Target, a DUF211 domain-containing protein from Archaea: MFIASYSKKHDVRHNVYIQRMVIDVLKPREVDIIEFSKALGSVDGINEVTTSVTEVDVKTETVKVTVKGSNIDFNIVMKVIEGYGAVIRSIDEVSVSK

Starting nanobody, numbered sequentially along the chain: QVQLAETGGGLVQPGGARTLSCAASESIDKFSFLGWYRQAPGKPRELVAEIIGDVVTRYGDSLKGRFTISRDNAANTVNLQMNNLAPEDTALYYCNAARFRGGVRQDYWGQGTQVTVSS

The two are predicted to dock like this:
Amino acid sequence: MFIASYSKKHDVRHNVYIQRMVIDVLKPREVDIIEFSKALGSVDGINEVTTSVTEVDVKTETVKVTVKGSNIDFNIVMKVIEGYGAVIRSIDEVSVSK
Amino acid sequence: QVQLAETGGGLVQPGGARTLSCAASESIDKFSFLGWYRQAPGKPRELVAEIIGDVVTRYGDSLKGRFTISRDNAANTVNLQMNNLAPEDTALYYCNAARFRGGVRQDYWGQGTQVTVSS
């Protein structure tokens, strides 16, 4: 996979990495919150996952997903979440650092 | 209808190795979950290994390091490499593919392939 001609805008030499994200997720109710969280916790670069239920509906739960780590790749996090049939509604917090 | 076909089972000596392969009738890219499960006589089916979202692998307890799951997009297969096999690994091994649609999990299973580790 090649980085496009604008790779310098996204060049890893800038040394700024995502260390924490808070993501608002609509999760199917039948998806086990523990297994969902373990799957997220299995992502390289993630060291801690906290999943909090904020709202419950007949078919879904709204959960606040907090992931912490050293170099979090949001594209990978998104693929895991969407693989469970869940929908990312918003990214509520992002913490980056050197 | 999705069909999964396992190959690679058979008799193996203790300490031996074996690769199981699962061919799918549809592109494996269509599934969020690709995995291997096993069932020994009189025991419940248990997870051996799975790939989630094409990016994350998980293994059953104590199997990581001996067993490795992978996907081969060119062959459209999901493979399980098993090393250092012991009699306790004797089981019928099933391929699984799954996805969520409208909040409902759709699972597809193969017929299984027997792995027998002689003592």

All structures here are computed models, so every effect on binding is a prediction rather than a measurement.

## Design 1: Arg58His

With Arg58His in CDR2, the nanobody is expected to be a much weaker binder than the starting design. Arg58 forms a salt bridge with Glu35 and rests against Ala39, both in a target helix, whereas the variant has no reliable bound arrangement. Histidine is shorter and mostly neutral, so it probably cannot replace that charge pairing.

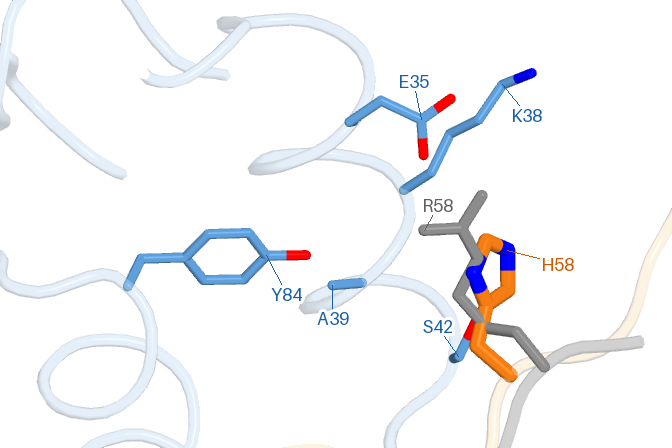
Arg58His near target Glu35, Lys38 and Ala39, with the old side chain in gray, the new one in orange and target residues in blue. Throughout, dashed lines are the polar contacts of just the one model drawn; the text goes by what most predictions agree on, which may be fewer bonds.

## Design 2: Ser32His

Ser32His, in CDR1, makes binding far less likely, by the model. The serine lies against target Gly83 and hydrogen-bonds to its backbone; with histidine, the complex cannot be placed with confidence. Glycine lets a partner come very close to the main chain, which may leave too little room for a ring.

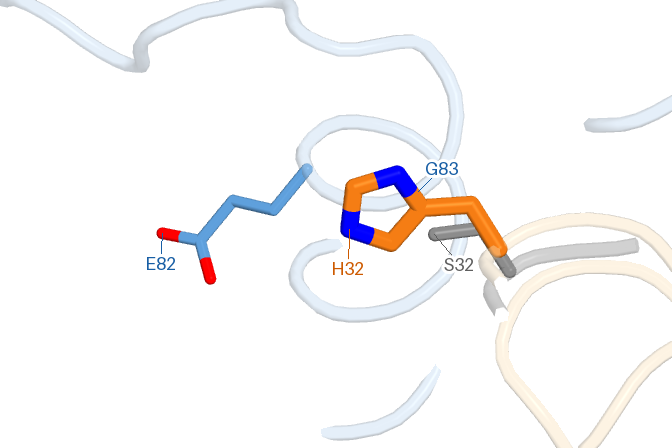
Ser32His beside target Glu82 and Gly83.

## Design 3: Ser32Leu

The Ser32Leu mutation is expected to reduce affinity sharply, and no dependable pose emerges. Leucine cannot make serine's side-chain hydrogen bond to target Gly83 and, like histidine, is bulkier. Crowding would account for both results.

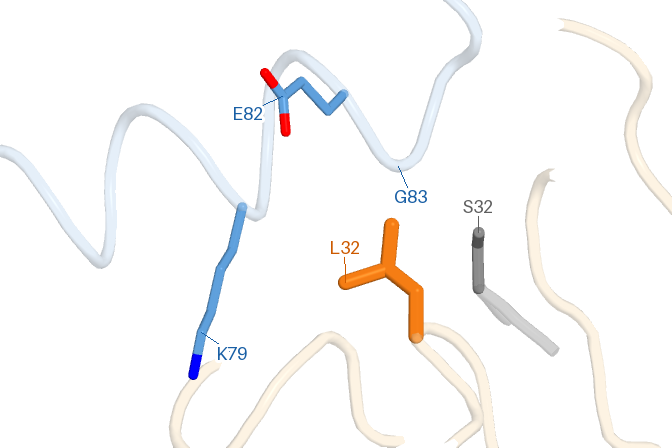
Ser32Leu with target Lys79, Glu82 and Gly83.

## Design 4: Ile28Leu and Phe100Tyr

Ile28Leu in CDR1 and Phe100Tyr in CDR3 together are expected to enhance affinity, and this design becomes the current lead. Position 28 has no persistent target contact before or after. Phe100 lies against target Val31, Tyr84 and Gly85, and Tyr100 keeps the Val31 and Tyr84 contacts. Tyrosine preserves the aromatic ring while adding a hydroxyl, but the contacts do not explain the gain, and neither mutation is tested alone.

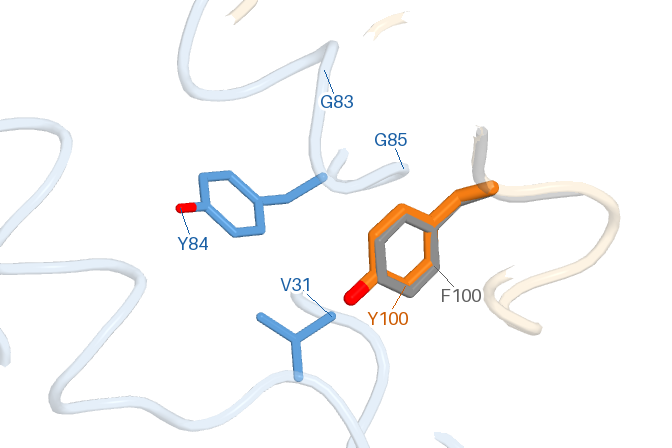
Phe100Tyr among target Val31, Tyr84 and Gly85.

## Design 5: Arg99Val, Gly103Leu and Val104Arg

Combining Arg99Val, Gly103Leu and Val104Arg in CDR3 gives what is expected to be a stronger binder, and all three are carried forward. Gly103 only grazes target Pro28 and Glu30, whereas Leu103 settles against Pro28, Lys59 and Thr60, whose nonpolar portions suit a hydrophobic side chain. Position 104 stays at the fringe of target Glu30, and position 99 has no lasting contact in either form.

Elsewhere, binder Tyr100 gains contact with Glu30, the backbone of binder Arg105 hydrogen-bonds to that same glutamate, and binder Ile52 meets target Tyr84. Binder Arg58 loses a contact with target Ser42. The broader CDR3 footprint plausibly underlies the gain, though no single mutation can be credited.

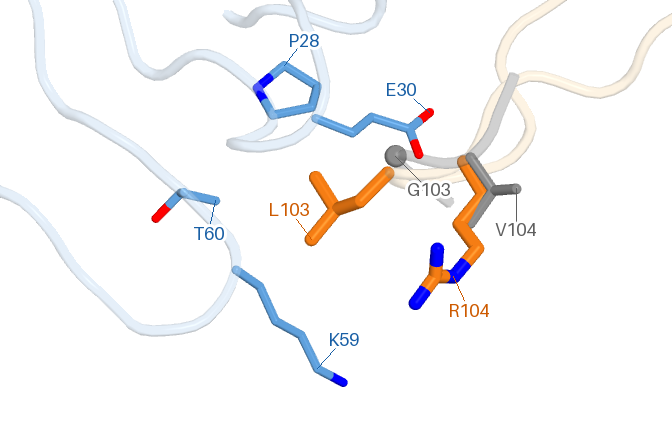
Gly103Leu and Val104Arg near target Pro28, Glu30, Lys59 and Thr60.

## Design 6: Phe33Tyr and Arg104Tyr

A design carrying Phe33Tyr in CDR1 and Arg104Tyr in CDR3 is much less likely to bind than the current lead, by the model. In the lead, Phe33 sits against target Gly83 and Tyr84, and Arg104 just brushes target Glu30. The variant's placement is uncertain. An added hydroxyl may fit poorly at position 33, or the lost charge at 104 may matter; the two effects cannot be separated.

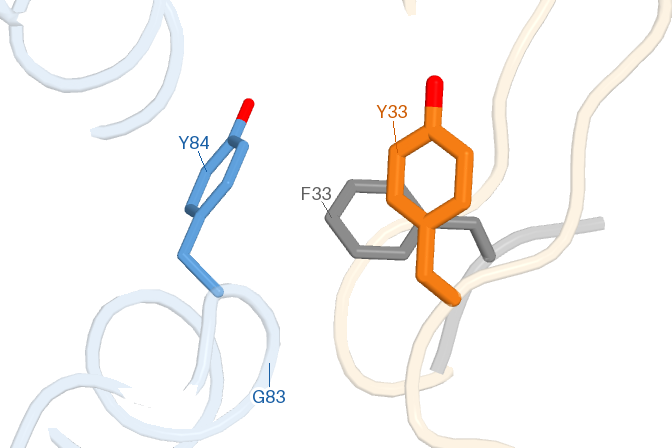
Phe33Tyr next to target Gly83 and Tyr84.

## Design 7: Arg104Leu

Arg104Leu on its own is expected to reduce affinity. Leucine, like arginine, makes only glancing contact with target Glu30, but binder Tyr100 loses its contact with that residue. Although Arg104 forms no salt bridge, its positive charge may help hold CDR3 near the acidic side chain. That reading also fits the tyrosine in design 6.

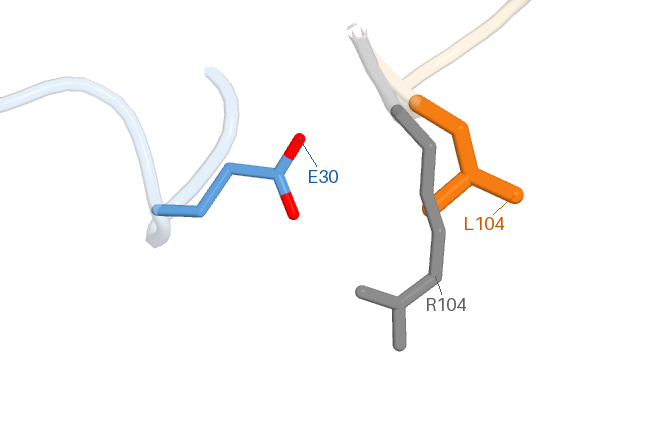
Arg104Leu beside target Glu30.

## Design 8: Phe33Ile and Ile52Tyr

Pairing Phe33Ile in CDR1 with Ile52Tyr in CDR2 is expected to yield a far weaker binder. Both original residues touch target Tyr84, and Phe33 also covers Gly83. The model finds no convincing complex after the exchange. Moving the aromatic ring from one position to the other probably spoils the fit around Tyr84, although either mutation could be responsible.

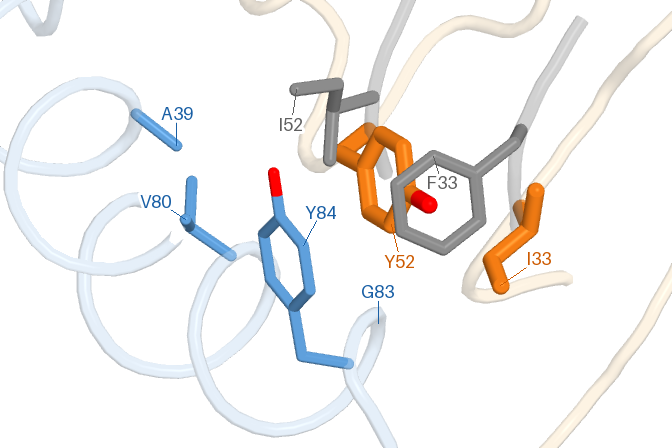
Ile52Tyr and Phe33Ile around target Val80, Gly83 and Tyr84.

## Design 9: Phe33Leu

By the model, Phe33Leu alone leaves the nanobody far less likely to bind. Leu33 still touches target Gly83 but loses Tyr84, and the binder shifts. Its Ser32 leaves Gly83, and its Val55 leaves target Ile76 and Lys79.

New contacts appear without compensating: binder Ile52 meets Gly83, while binder Ser32 and the backbone of Asp29 hydrogen-bond to target Glu82 and Lys79, respectively. Phenylalanine's flat, nonpolar ring seems to set the orientation of the binder in a way that leucine cannot.

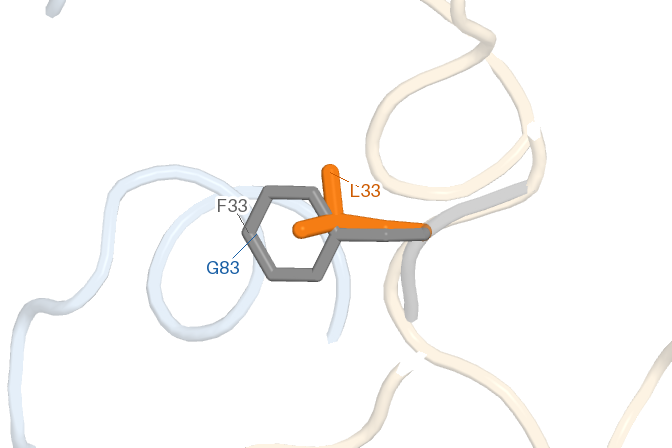
Phe33Leu near target Gly83, with the old binder laid onto the new pose.

## Design 10: Arg58Leu

A large loss of affinity is expected from Arg58Leu. Leucine keeps the contact with target Ala39 but cannot form the salt bridge with Glu35. Together with the histidine result, this suggests that position 58 depends on arginine's charge and reach, and that nonpolar contact alone is insufficient.

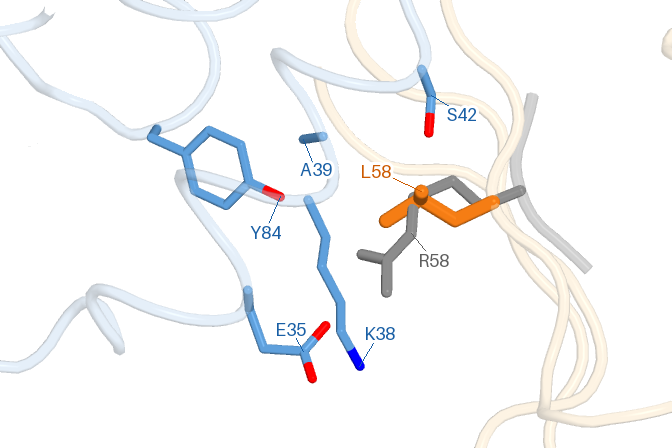
Arg58Leu facing target Glu35, Lys38 and Ala39.

## Design 11: Ser32Asp and Val55Trp

With Ser32Asp in CDR1 and Val55Trp in CDR2, binding becomes much less likely, by the model. In the current lead, Ser32 touches target Gly83 and Val55 nestles against target Ile76 and Lys79. The variant has no well-defined binding mode. Aspartate brings charge close to the target backbone and tryptophan adds considerable bulk, so either could be disruptive.

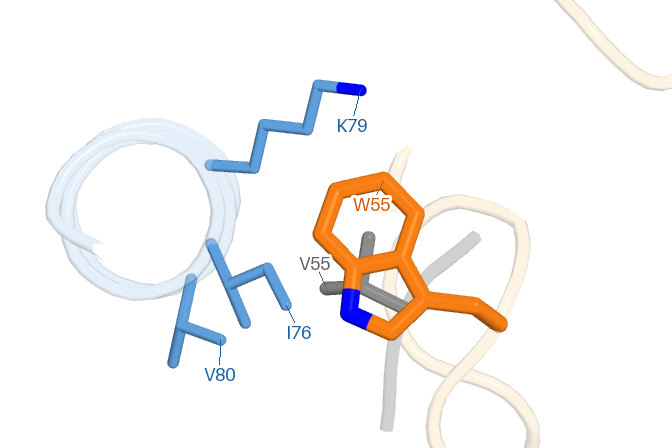
Val55Trp near target Ile76, Lys79 and Val80, with the variant laid onto the earlier design's pose.

## Design 12: Arg58His and Tyr100Ser

Arg58His combined with Tyr100Ser is expected to make a much weaker binder, and the model cannot settle on a complex. The mutations remove both the arginine that pairs with target Glu35 and the ring that spans target Pro28, Glu30, Val31, Tyr84 and Gly85. Serine is too small to cover that surface, but its own cost is unclear because Arg58His is already strongly unfavorable in design 1.

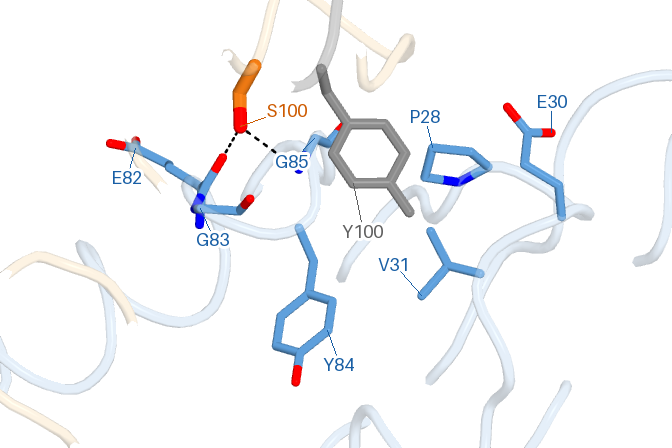
Tyr100Ser amid target Pro28, Glu30, Val31, Tyr84 and Gly85.

## Design 13: Ser32Gln

Ser32Gln is expected to lower affinity greatly. The serine's close approach to target Gly83 gives way to a complex too uncertain to interpret. Glutamine can form hydrogen bonds, so polarity alone does not appear to be enough. Every replacement tried here is larger than serine, which points to limited space.

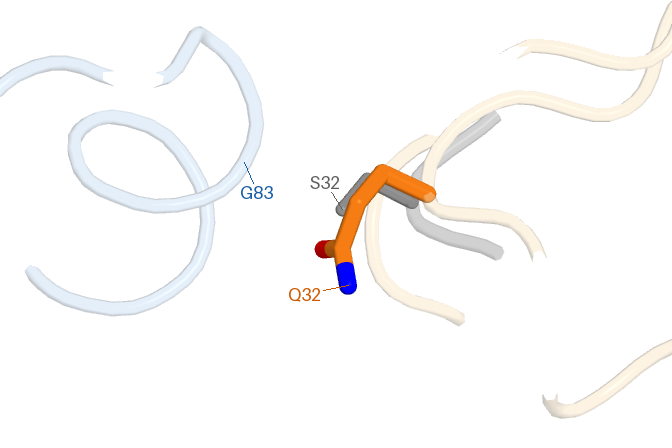
Ser32Gln beside target Gly83.

## Design 14: Ile52Met

The Ile52Met variant is far less likely to bind, by the model. Met52 extends beyond isoleucine's contact with target Tyr84 to reach Val80 and Gly83, and binder Ser32 regains its hydrogen bond to the Gly83 backbone. However, binder Val56 loses target Val43 and Val80, and binder Arg58 loses target Ala39. Binder Glu50 also comes close to target Glu35, bringing like charges together. The longer side chain seems to gain its contacts by unseating the rest of CDR2.

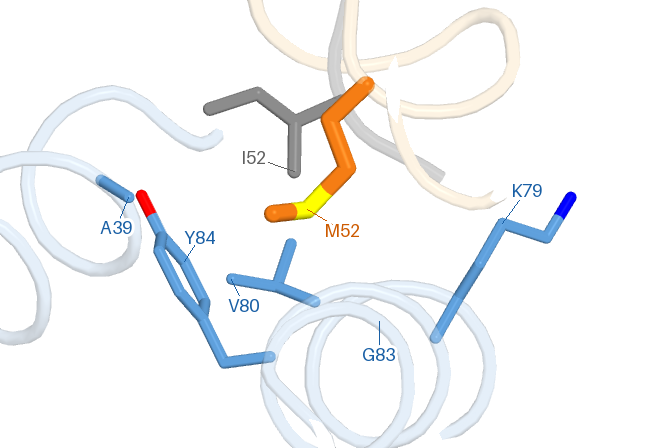
Ile52Met among target Val80, Gly83 and Tyr84.

## Design 15: Gly102Glu

Gly102Glu, in CDR3, is expected to enhance affinity, and this design takes over as the current lead. Gly102 skims target Gly85, while Glu102 has no consistent target contact, so the contacts do not explain the result. Replacing glycine may restrict the loop's flexibility, but that is conjecture.

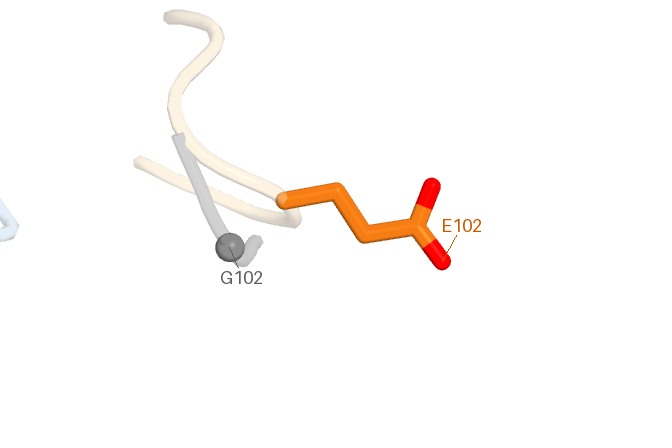
Gly102Glu, with no target residue close enough to be drawn.

## Design 16: Gly53Ser

Adding Gly53Ser in CDR2 makes the nanobody more likely to bind, by the model, and the mutation joins the current lead. Gly53 hardly reaches target Lys79, whereas Ser53 rests against it and hydrogen-bonds to its backbone. A small hydroxyl-bearing side chain appears to bridge the gap to the helix without displacing its neighbors.

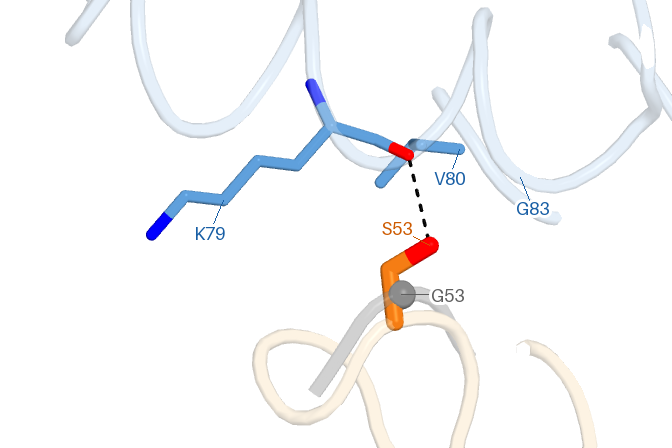
Gly53Ser next to target Lys79, Val80 and Gly83.

## Design 17: Leu103Tyr

Leu103Tyr is expected to leave affinity essentially unchanged, so the current lead keeps its leucine. Tyrosine retains the contacts with target Pro28 and Thr60 but not the one with Lys59. This patch seems to accept either an aliphatic or an aromatic side chain, with no evident benefit from the extra size.

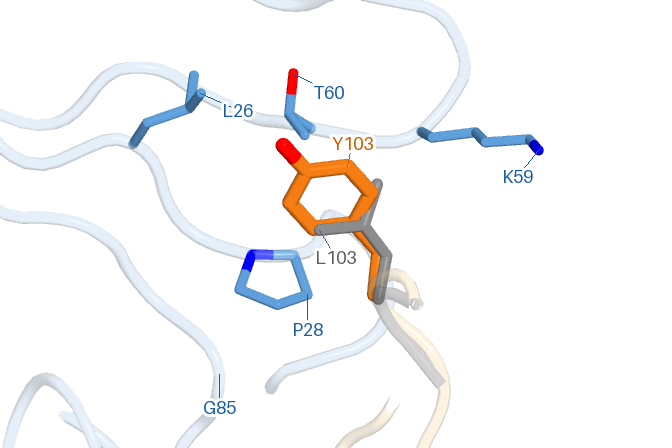
Leu103Tyr near target Pro28, Lys59 and Thr60.

## Design 18: Tyr100Arg

With Tyr100Arg, the nanobody is expected to be a far weaker binder. Tyr100 lies across target Glu30, Val31, Tyr84 and Gly85. Arginine keeps the last two contacts, forms a salt bridge with Glu30 and hydrogen-bonds to the Tyr84 backbone, but it loses Val31.

Elsewhere, binder Arg58 touches target Lys38 and binder Asp61 forms a salt bridge with it. Binder Leu103 loses target Lys59, however, and the Arg105 backbone no longer bonds to Glu30. The new polar interactions apparently cannot replace an aromatic ring that covers Val31 and supports the rest of CDR3.

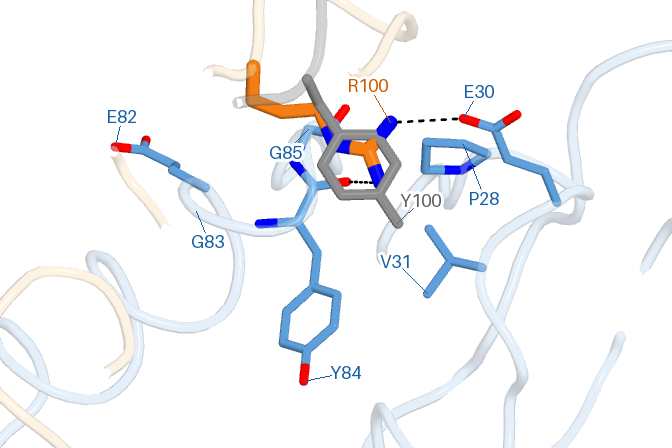
Tyr100Arg among target Glu30, Val31, Tyr84 and Gly85.

## The final design

Design 16 is the best overall. It carries Ile28Leu, Gly53Ser, Arg99Val, Phe100Tyr, Gly102Glu, Gly103Leu and Val104Arg. Its interface is modeled with confidence, and it is expected to be a much stronger binder than the starting nanobody.

Final sequence: QVQLAETGGGLVQPGGARTLSCAASESLDKFSFLGWYRQAPGKPRELVAEIISDVVTRYGDSLKGRFTISRDNAANTVNLQMNNLAPEDTALYYCNAAVYRELRRQDYWGQGTQVTVSS

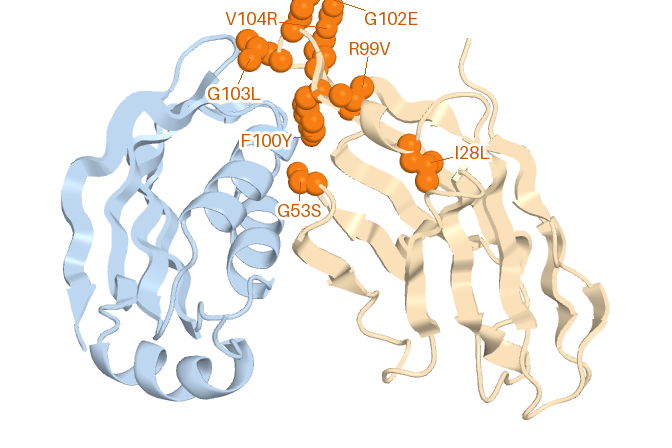
The whole final complex, with the target in pale blue, the binder in pale orange and the side chains that differ from the start as orange spheres.

## What the target favors

The predictions favor a close, largely nonpolar fit around target Gly83 and Tyr84. On the binder, this means a small serine at position 32, phenylalanine at 33, isoleucine at 52 and an aromatic ring at 100 that also covers target Val31. In CDR2, they favor Arg58 paired with target Glu35 and Ser53 bonded to the backbone of target Lys79. Binder Val55 and Val56 supply compact nonpolar contacts with the target helices, though neither is varied alone.

In CDR3, leucine or tyrosine at 103 suits target Pro28 and Thr60. Arginine is preferred to leucine at 104, near target Glu30, which also bonds to the backbone of binder Arg105. Glutamate is favored over glycine at 102 for reasons the contacts do not reveal.

The predictions argue against enlarging binder positions 32 or 52, replacing Phe33, removing the charge at 58 or 104, or trading the ring at 100 for a salt bridge. Added contacts appear to help only when the existing interface stays seated.